# Substitutions in a minibinder against a winged helix-turn-helix regulator

The target is a bacterial transcriptional regulator of the winged helix-turn-helix family.

Target sequence: MSTIPPPRTHIGQLLTQLTRLFQTELFEKLVAAGLQDARVPHTHVTAYIKAEGSRLTELAAQARMTPPAMSELVDDLQRLGIVERRPDPSDGRAKLICLTDAGWQAMRIARSAIAEIEAEYARLVGTERFEQAAQTLELLLHEVDAREDRARSFR

The site spans a helix (D101, W104, M107, R108, R111, S112, A115), strand residues R86, C98 and L99, and loop residues I49 to E52 and P89. The 94-residue binder meets it mainly through its fifth helix.

Starting binder: SKFSKLLSKIIRVQPDISKKNIKLLADFFKKVEENFPDVTPSDLFKAFDSGDQEKINSYLSLVPDEDNRWKVKGYIYMFGFLQPLDEKLFKSLN

Predicted starting complex, target first:
């Protein structure tokens, strides 16, 4: 008589554990490629920064951080030569946080490292299975974001 | 224009680019075509992808406003970040 199969690891634990493993490998690759000062909190800036630069308050909102906390990350990245503050030519006194040439080089190194990690995941579970999982996660993110947007509009 | 394919690809992967900034890119590529007639779209993009600052700065000097130079630079760099970089891509730009 078949027993009830064990419950799978719930999604919260899966996401937490996979994020930690992914970030560990990513930052090991970044350091090996010469980005010795790269730190996980820096992704709160680099994940959301726009090509033309971003306002501090926009970055803070996207990263779900307070503006003072985001300002400290931006100051750290500025000291490292990864970002700089520039006047926004379209808005007078406003400032944009912009990637420098060194920042863009770091972004290219990061993209290469991410591609290596994804290729490794595809080898571990099969390319088709990995791509289907990634597409499902992307769909879920989109649907959850759309729900949050509707909730804010209702209010 | 020989840069129309590159421009279209930049816009496709960055759908939030404003009309003003699309025009900025188009004007930049037109000036590159006029002032560097032997430079192909692949040559231009490879200079940015490799970080060849001498070539990059020579092209960007065609944008008279410093505030617009970093925007043009950013859109071209972001295009490179957002996709696989291989010979198929480079050939497709020409």

All structures and binding changes here are computed predictions, not experimental observations. Each variant is compared with the baseline, the best design up to that point. Substitutions are always in the binder.

## Variant 1

Y to L at position 75 replaces a helix 5 tyrosine that packs on target A51 and E52 and hydrogen-bonds to E52. With this substitution, the binder's predicted hold loosens. Leucine keeps A51 but loses E52, and binder W70 shifts from target E52 to E84. The shorter, nonpolar side chain probably covers too little of this loop.

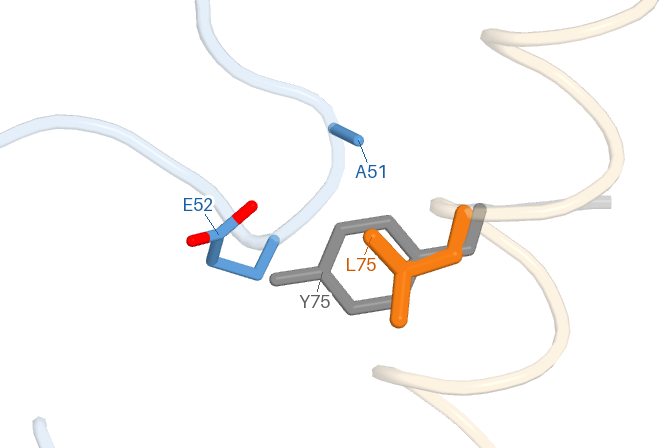
Y to L at position 75 beside target A51 and E52, with the old side chain gray, the new one orange and target residues blue. The close-ups each come from a single predicted structure, whose polar contacts are dashed; the description keeps to bonds found in a majority of the models.

## Variant 2

Q to G at position 53, in helix 4, comes with Y to N at position 75. The glutamine only grazes target D101, while the tyrosine lies against A51 and E52. The predicted outcome is a large loss of binding. No reliable bound arrangement emerges. Losing the ring and placing flexible glycine in a helix could both contribute.

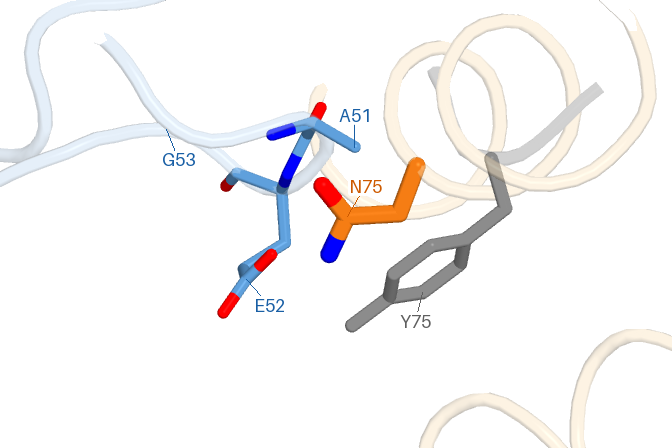
Y to N at position 75, overlaid on the baseline's pose, near target A51, E52 and G53.

## Variant 3

The substitutions are G to K at position 51, W to N at 70 and Y to F at 77. The loop glycine brushes target R108; in helix 5, W70 rests on target E52, R86 and C98, and Y77 on W104. The complex is expected to form less readily.

F77 keeps W104, but N70 retains only R86, and binder E66 loses its salt bridge to that arginine. K51 hydrogen-bonds to target Q105 while bringing positive charge close to R108. Repulsion and thinner packing are both plausible causes.

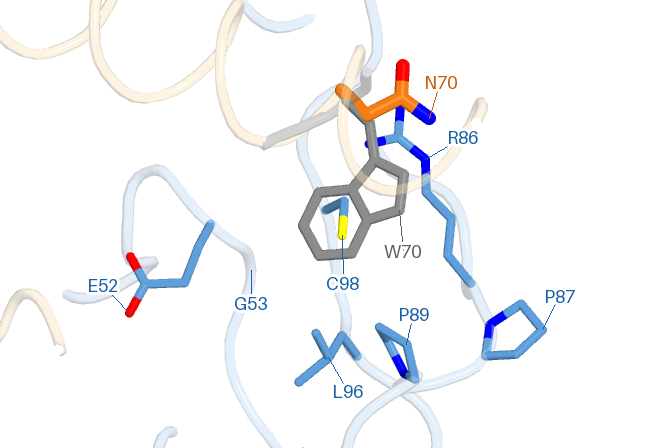
W to N at position 70, with target E52, R86, P89 and C98 among the residues drawn.

## Variant 4

K to M at position 9, in helix 1, accompanies W to H at position 70. The lysine has no lasting target contact, and the tryptophan sits on target E52, R86 and C98. Under this pair, the modelled interface becomes stronger.

H70 keeps the packing on R86 and C98 and hydrogen-bonds to the E52 backbone, while M9 stays off the target. A compact, polar ring may suit this partly charged surface, though neither substitution is tested alone. Both enter the baseline.

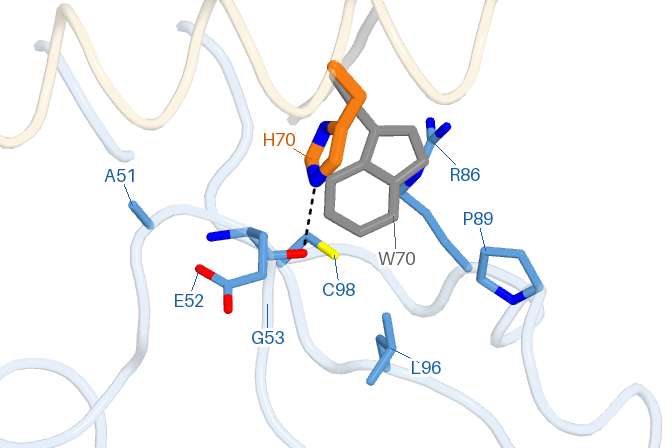
W to H at position 70 near target E52, R86 and C98.

## Variant 5

Y to S at position 75 exchanges the ring lying on target A51 and E52 for a small polar group. The outcome for predicted engagement is a loss. Serine hardly reaches A51, and binder H70 loses its bond to the E52 backbone. A hydroxyl apparently cannot stand in for tyrosine's reach and flat surface.

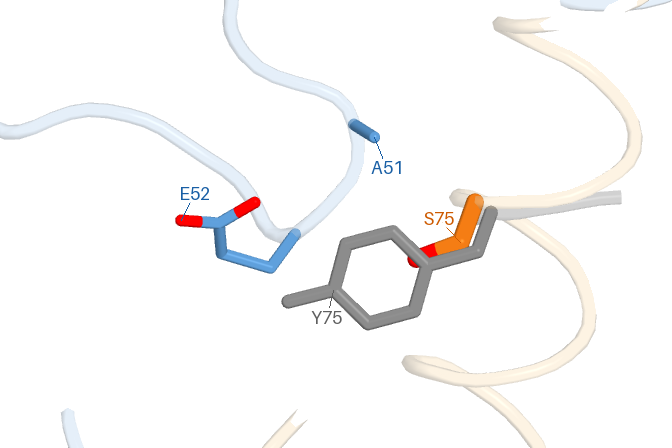
Y to S at position 75 beside target A51 and E52.

## Variant 6

L to F at position 85 changes a residue in the loop after helix 5 that leans on target R111. The predicted hold is essentially unchanged. Phenylalanine only skims R111, suggesting that close packing here contributes little in this design. The baseline keeps leucine.

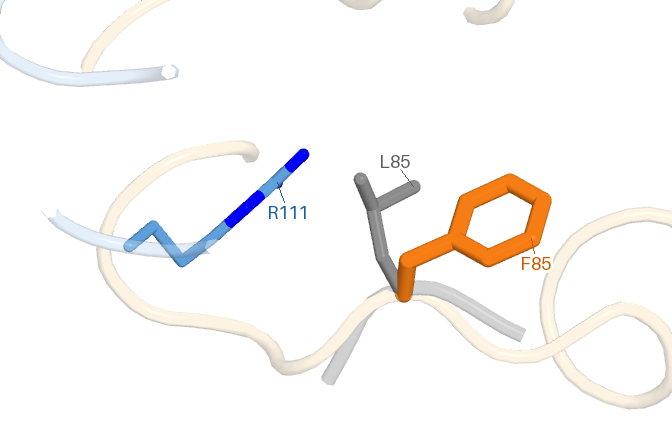
L to F at position 85 next to target R111.

## Variant 7

D to E at position 49 is paired with K to Y at position 73. D49, in helix 3, has a backbone hydrogen bond to target R108 and a salt bridge to R111; K73, in helix 5, bridges to target D101. The computed outcome is a large loss of binding.

The binder finds no dependable placement. Glutamate preserves the charge at 49, whereas tyrosine removes it at 73, making the latter the likelier cause.

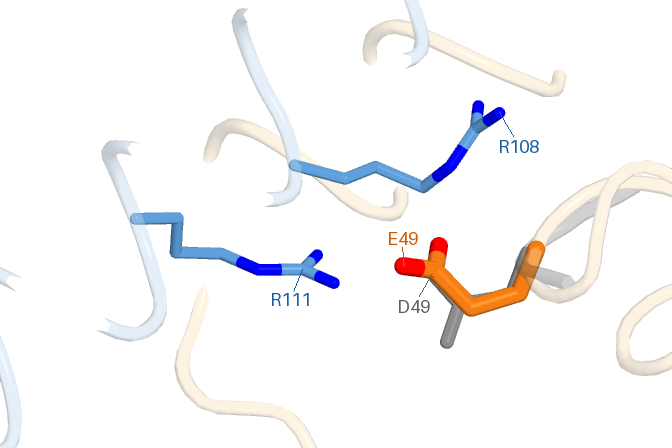
D to E at position 49, overlaid on the baseline's pose, near target R108 and R111.

## Variant 8

M to I at position 78 alters a helix 5 residue packed against target A51 and W104. If the binder takes this substitution, the complex is predicted to form far less readily.

Isoleucine touches the same residues, but binder D49 and H70 lose their hydrogen bonds to target R108 and E52. Its branched, stiffer shape may seat the helix differently, although the contacts hardly explain so large an effect.

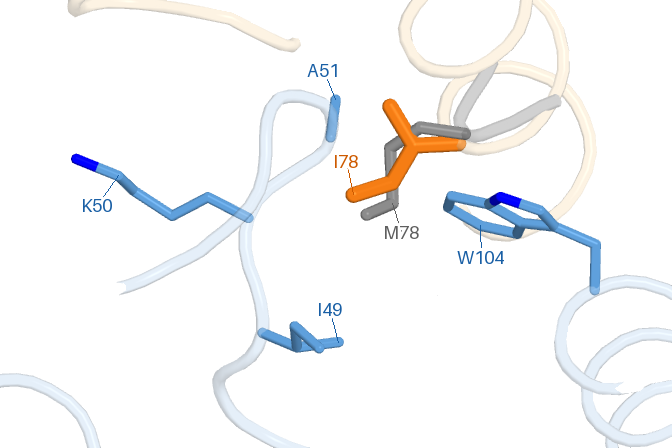
M to I at position 78 among target I49, K50, A51 and W104.

## Variant 9

D to Y at position 49 comes with Y to L at position 77. D49 engages target R108 and R111, while Y77 packs on W104 and here also hydrogen-bonds to D101. Under these substitutions, the modelled interface becomes weaker.

Y49 keeps the backbone bond to R108 and packs on it, but the R111 salt bridge is gone. L77 retains only W104, and binder H70 loses its E52 bond. Nonpolar packing seems a poor trade for these polar contacts.

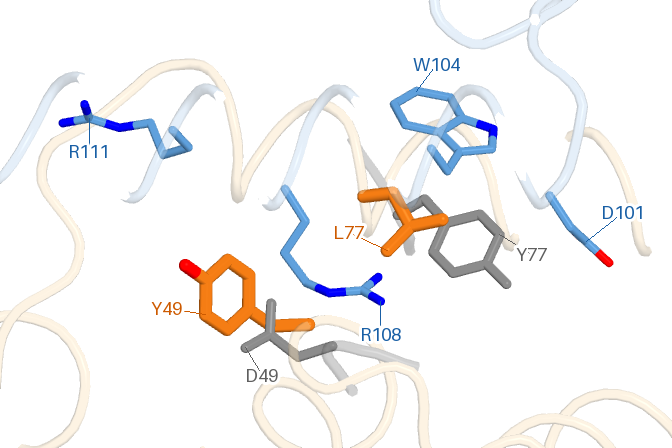
Y to L at position 77 and D to Y at position 49, with target D101, W104, R108 and R111.

## Variant 10

E to Y at position 66 and Y to K at position 75 both fall in helix 5. E66 forms a salt bridge with target R86, and Y75 covers A51 and E52. Predicted engagement suffers a large loss. No convincing complex emerges. Lysine could in principle pair with E52, but that apparently cannot offset removing both the ring and the bridge.

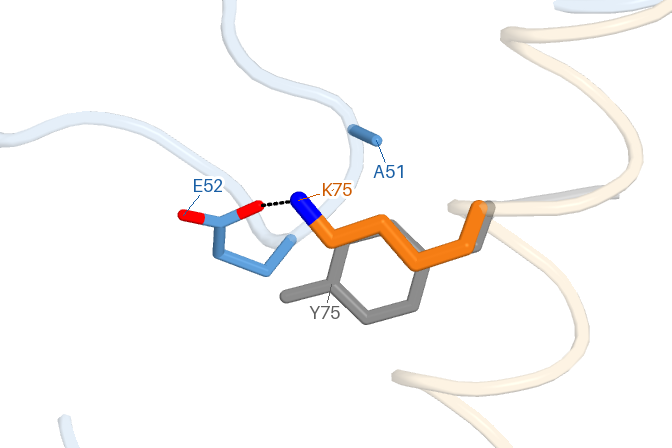
Y to K at position 75 beside target A51 and E52.

## Variant 11

This variant combines D to S at position 49, E to Q at 66 and Y to W at 75. The acids pair with target R111 and R86, respectively, and the tyrosine rests on A51 and E52. With these substitutions, the predicted hold loosens.

S49 keeps only the backbone bond to R108, Q66 and W75 scarcely touch their former partners, and binder L85 leaves R111. The lost salt bridges may matter, and the larger ring brings no closer packing.

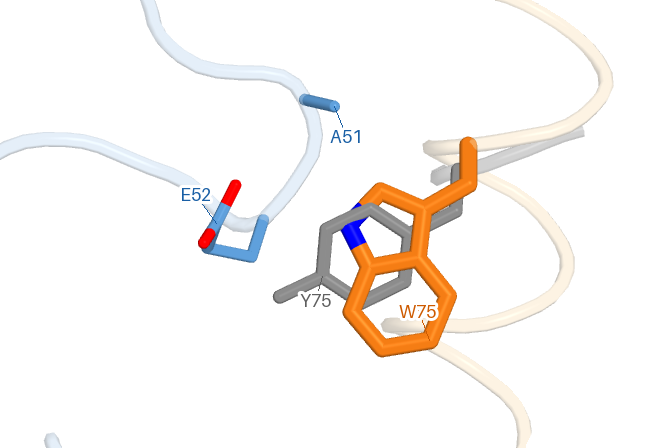
Y to W at position 75 beside target A51 and E52.

## Variant 12

K to Y at position 73, now alone, replaces the lysine paired with target D101. The outcome is a large predicted loss of binding. Again the binder has no reliable placement, suggesting that it needs the charge pair or cannot fit a ring here. This substitution could account for variant 7, leaving the effect of glutamate at 49 unknown.

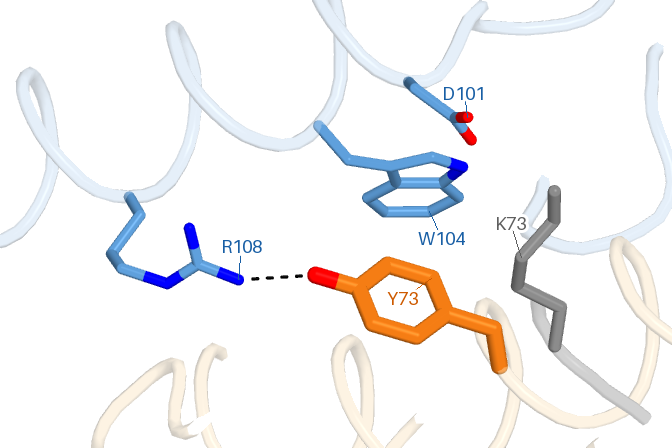
K to Y at position 73 near target D101, W104 and R108.

## Variant 13

F to Q at position 81 changes a residue late in helix 5 that packs on target M107 and R111. The complex is expected to form more readily. Glutamine has the same partners, so the contacts do not explain the gain; a flexible polar side chain may simply sit better beside arginine. Q81 joins the baseline.

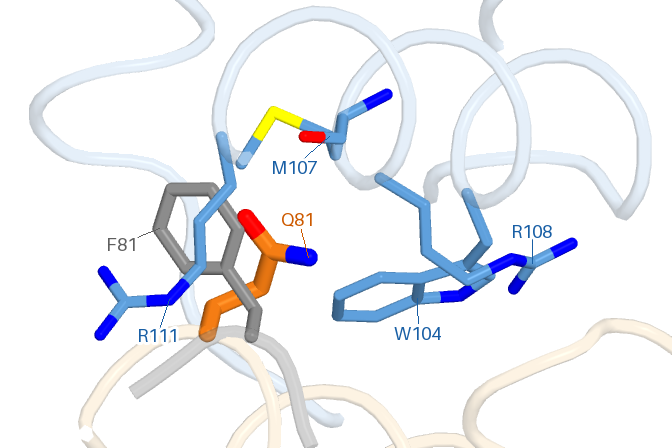
F to Q at position 81 with target W104, M107, R108 and R111.

## Variant 14

K to L at position 71 accompanies M to W at position 78, both in helix 5. K71 grazes target E52, and M78 lies against A51 and W104. Under this pair, the modelled interface becomes much weaker.

L71 packs on E52, and W78 keeps methionine's partners. Binder D49, Q81 and P84 gain contacts with target R108 or R111, but H70 and G80 lose hydrogen bonds and Q81 leaves M107. The bulky tryptophan may displace the helix, though the leucine could share responsibility.

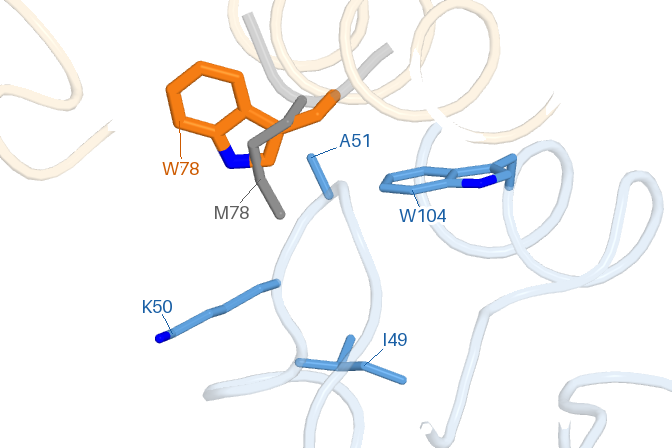
M to W at position 78 among target I49, K50, A51 and W104.

## Variant 15

The substitutions are K to E at position 23 in helix 2, with Y to H at 77 and L to K at 82 in helix 5. Only Y77 has a steady target contact, on W104. The outcome for predicted engagement is an improvement.

H77 keeps W104 and hydrogen-bonds to target R108. Binder L85 reaches target A115, while H70 loses its E52 bond. E23 and K82 remain off the target. Histidine's mix of ring packing and polarity is a plausible reason, but it is not isolated. All three substitutions are carried forward.

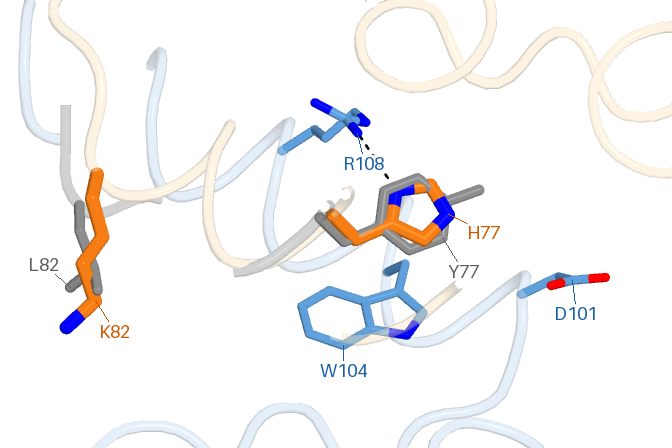
Y to H at position 77 and L to K at position 82, with target D101, W104 and R108.

## Variant 16

F to L at position 48 and D to P at 49, both in helix 3, come with Y to E at 75. F48 brushes target R108, D49 bridges to R111, and Y75 packs on A51 and E52. With these substitutions, the predicted hold loosens sharply.

P49 loses the target, and E75 keeps A51 but sets its negative charge near E52. Binder G80, Q81 and Q83 all lose contacts with R111. New hydrogen bonds from binder L48, N21, H70 and Q81 do not appear to compensate. Repulsion, the lost bridge and proline's strain on a helix may all contribute.

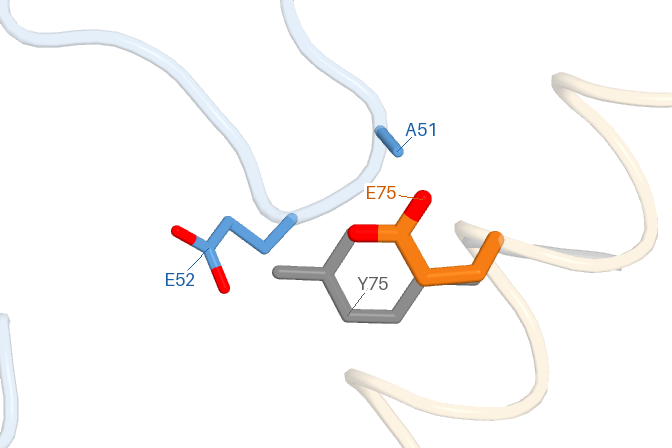
Y to E at position 75 beside target A51 and E52.

## The resulting design

The best design is variant 15, predicted to bind far better than the start and with a confidently modelled interface. It carries K to M at 9, K to E at 23, W to H at 70, Y to H at 77, F to Q at 81 and L to K at 82.

Final binder: SKFSKLLSMIIRVQPDISKKNIELLADFFKKVEENFPDVTPSDLFKAFDSGDQEKINSYLSLVPDEDNRHKVKGYIHMFGQKQPLDEKLFKSLN

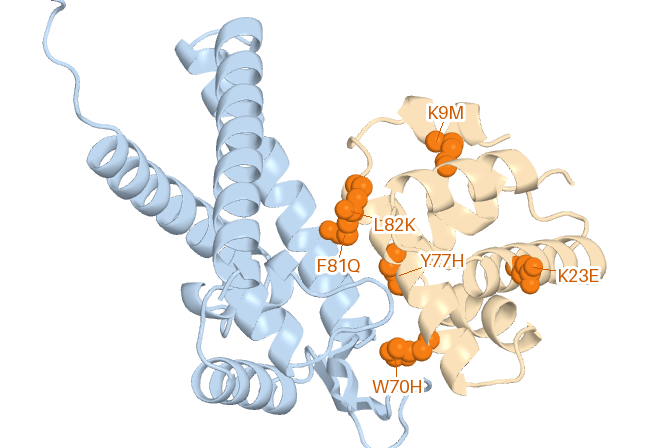
The whole final complex, with the target pale blue, the binder pale orange and side chains that differ from the start as orange spheres.

## What this target wants

The predictions favor complementary charges, with binder K73 facing target D101, D49 facing R111, and E66 and D67 facing R86. The lysine has the most direct support, since the acids are never changed alone.

They also favor particular shapes. Tyrosine at binder position 75, over target A51 and E52, outperforms every variant that replaces it. Flexible, unbranched methionine suits position 78, against A51 and W104.

Moderately sized polar side chains are favored beside the target's arginines: glutamine at 81 on M107 and R111 and, less certainly, histidine at 70 on R86 and C98 and at 77 on W104 and R108. The backbone of binder G80 and Q83 also bonds to R111, while position 85 tolerates leucine or phenylalanine.

The predictions argue against removing salt bridges, shrinking the side chain at 75, or adding branching and probably bulk at 78. Like charges near target E52 or R108 are also suspect, though they appear only alongside other substitutions.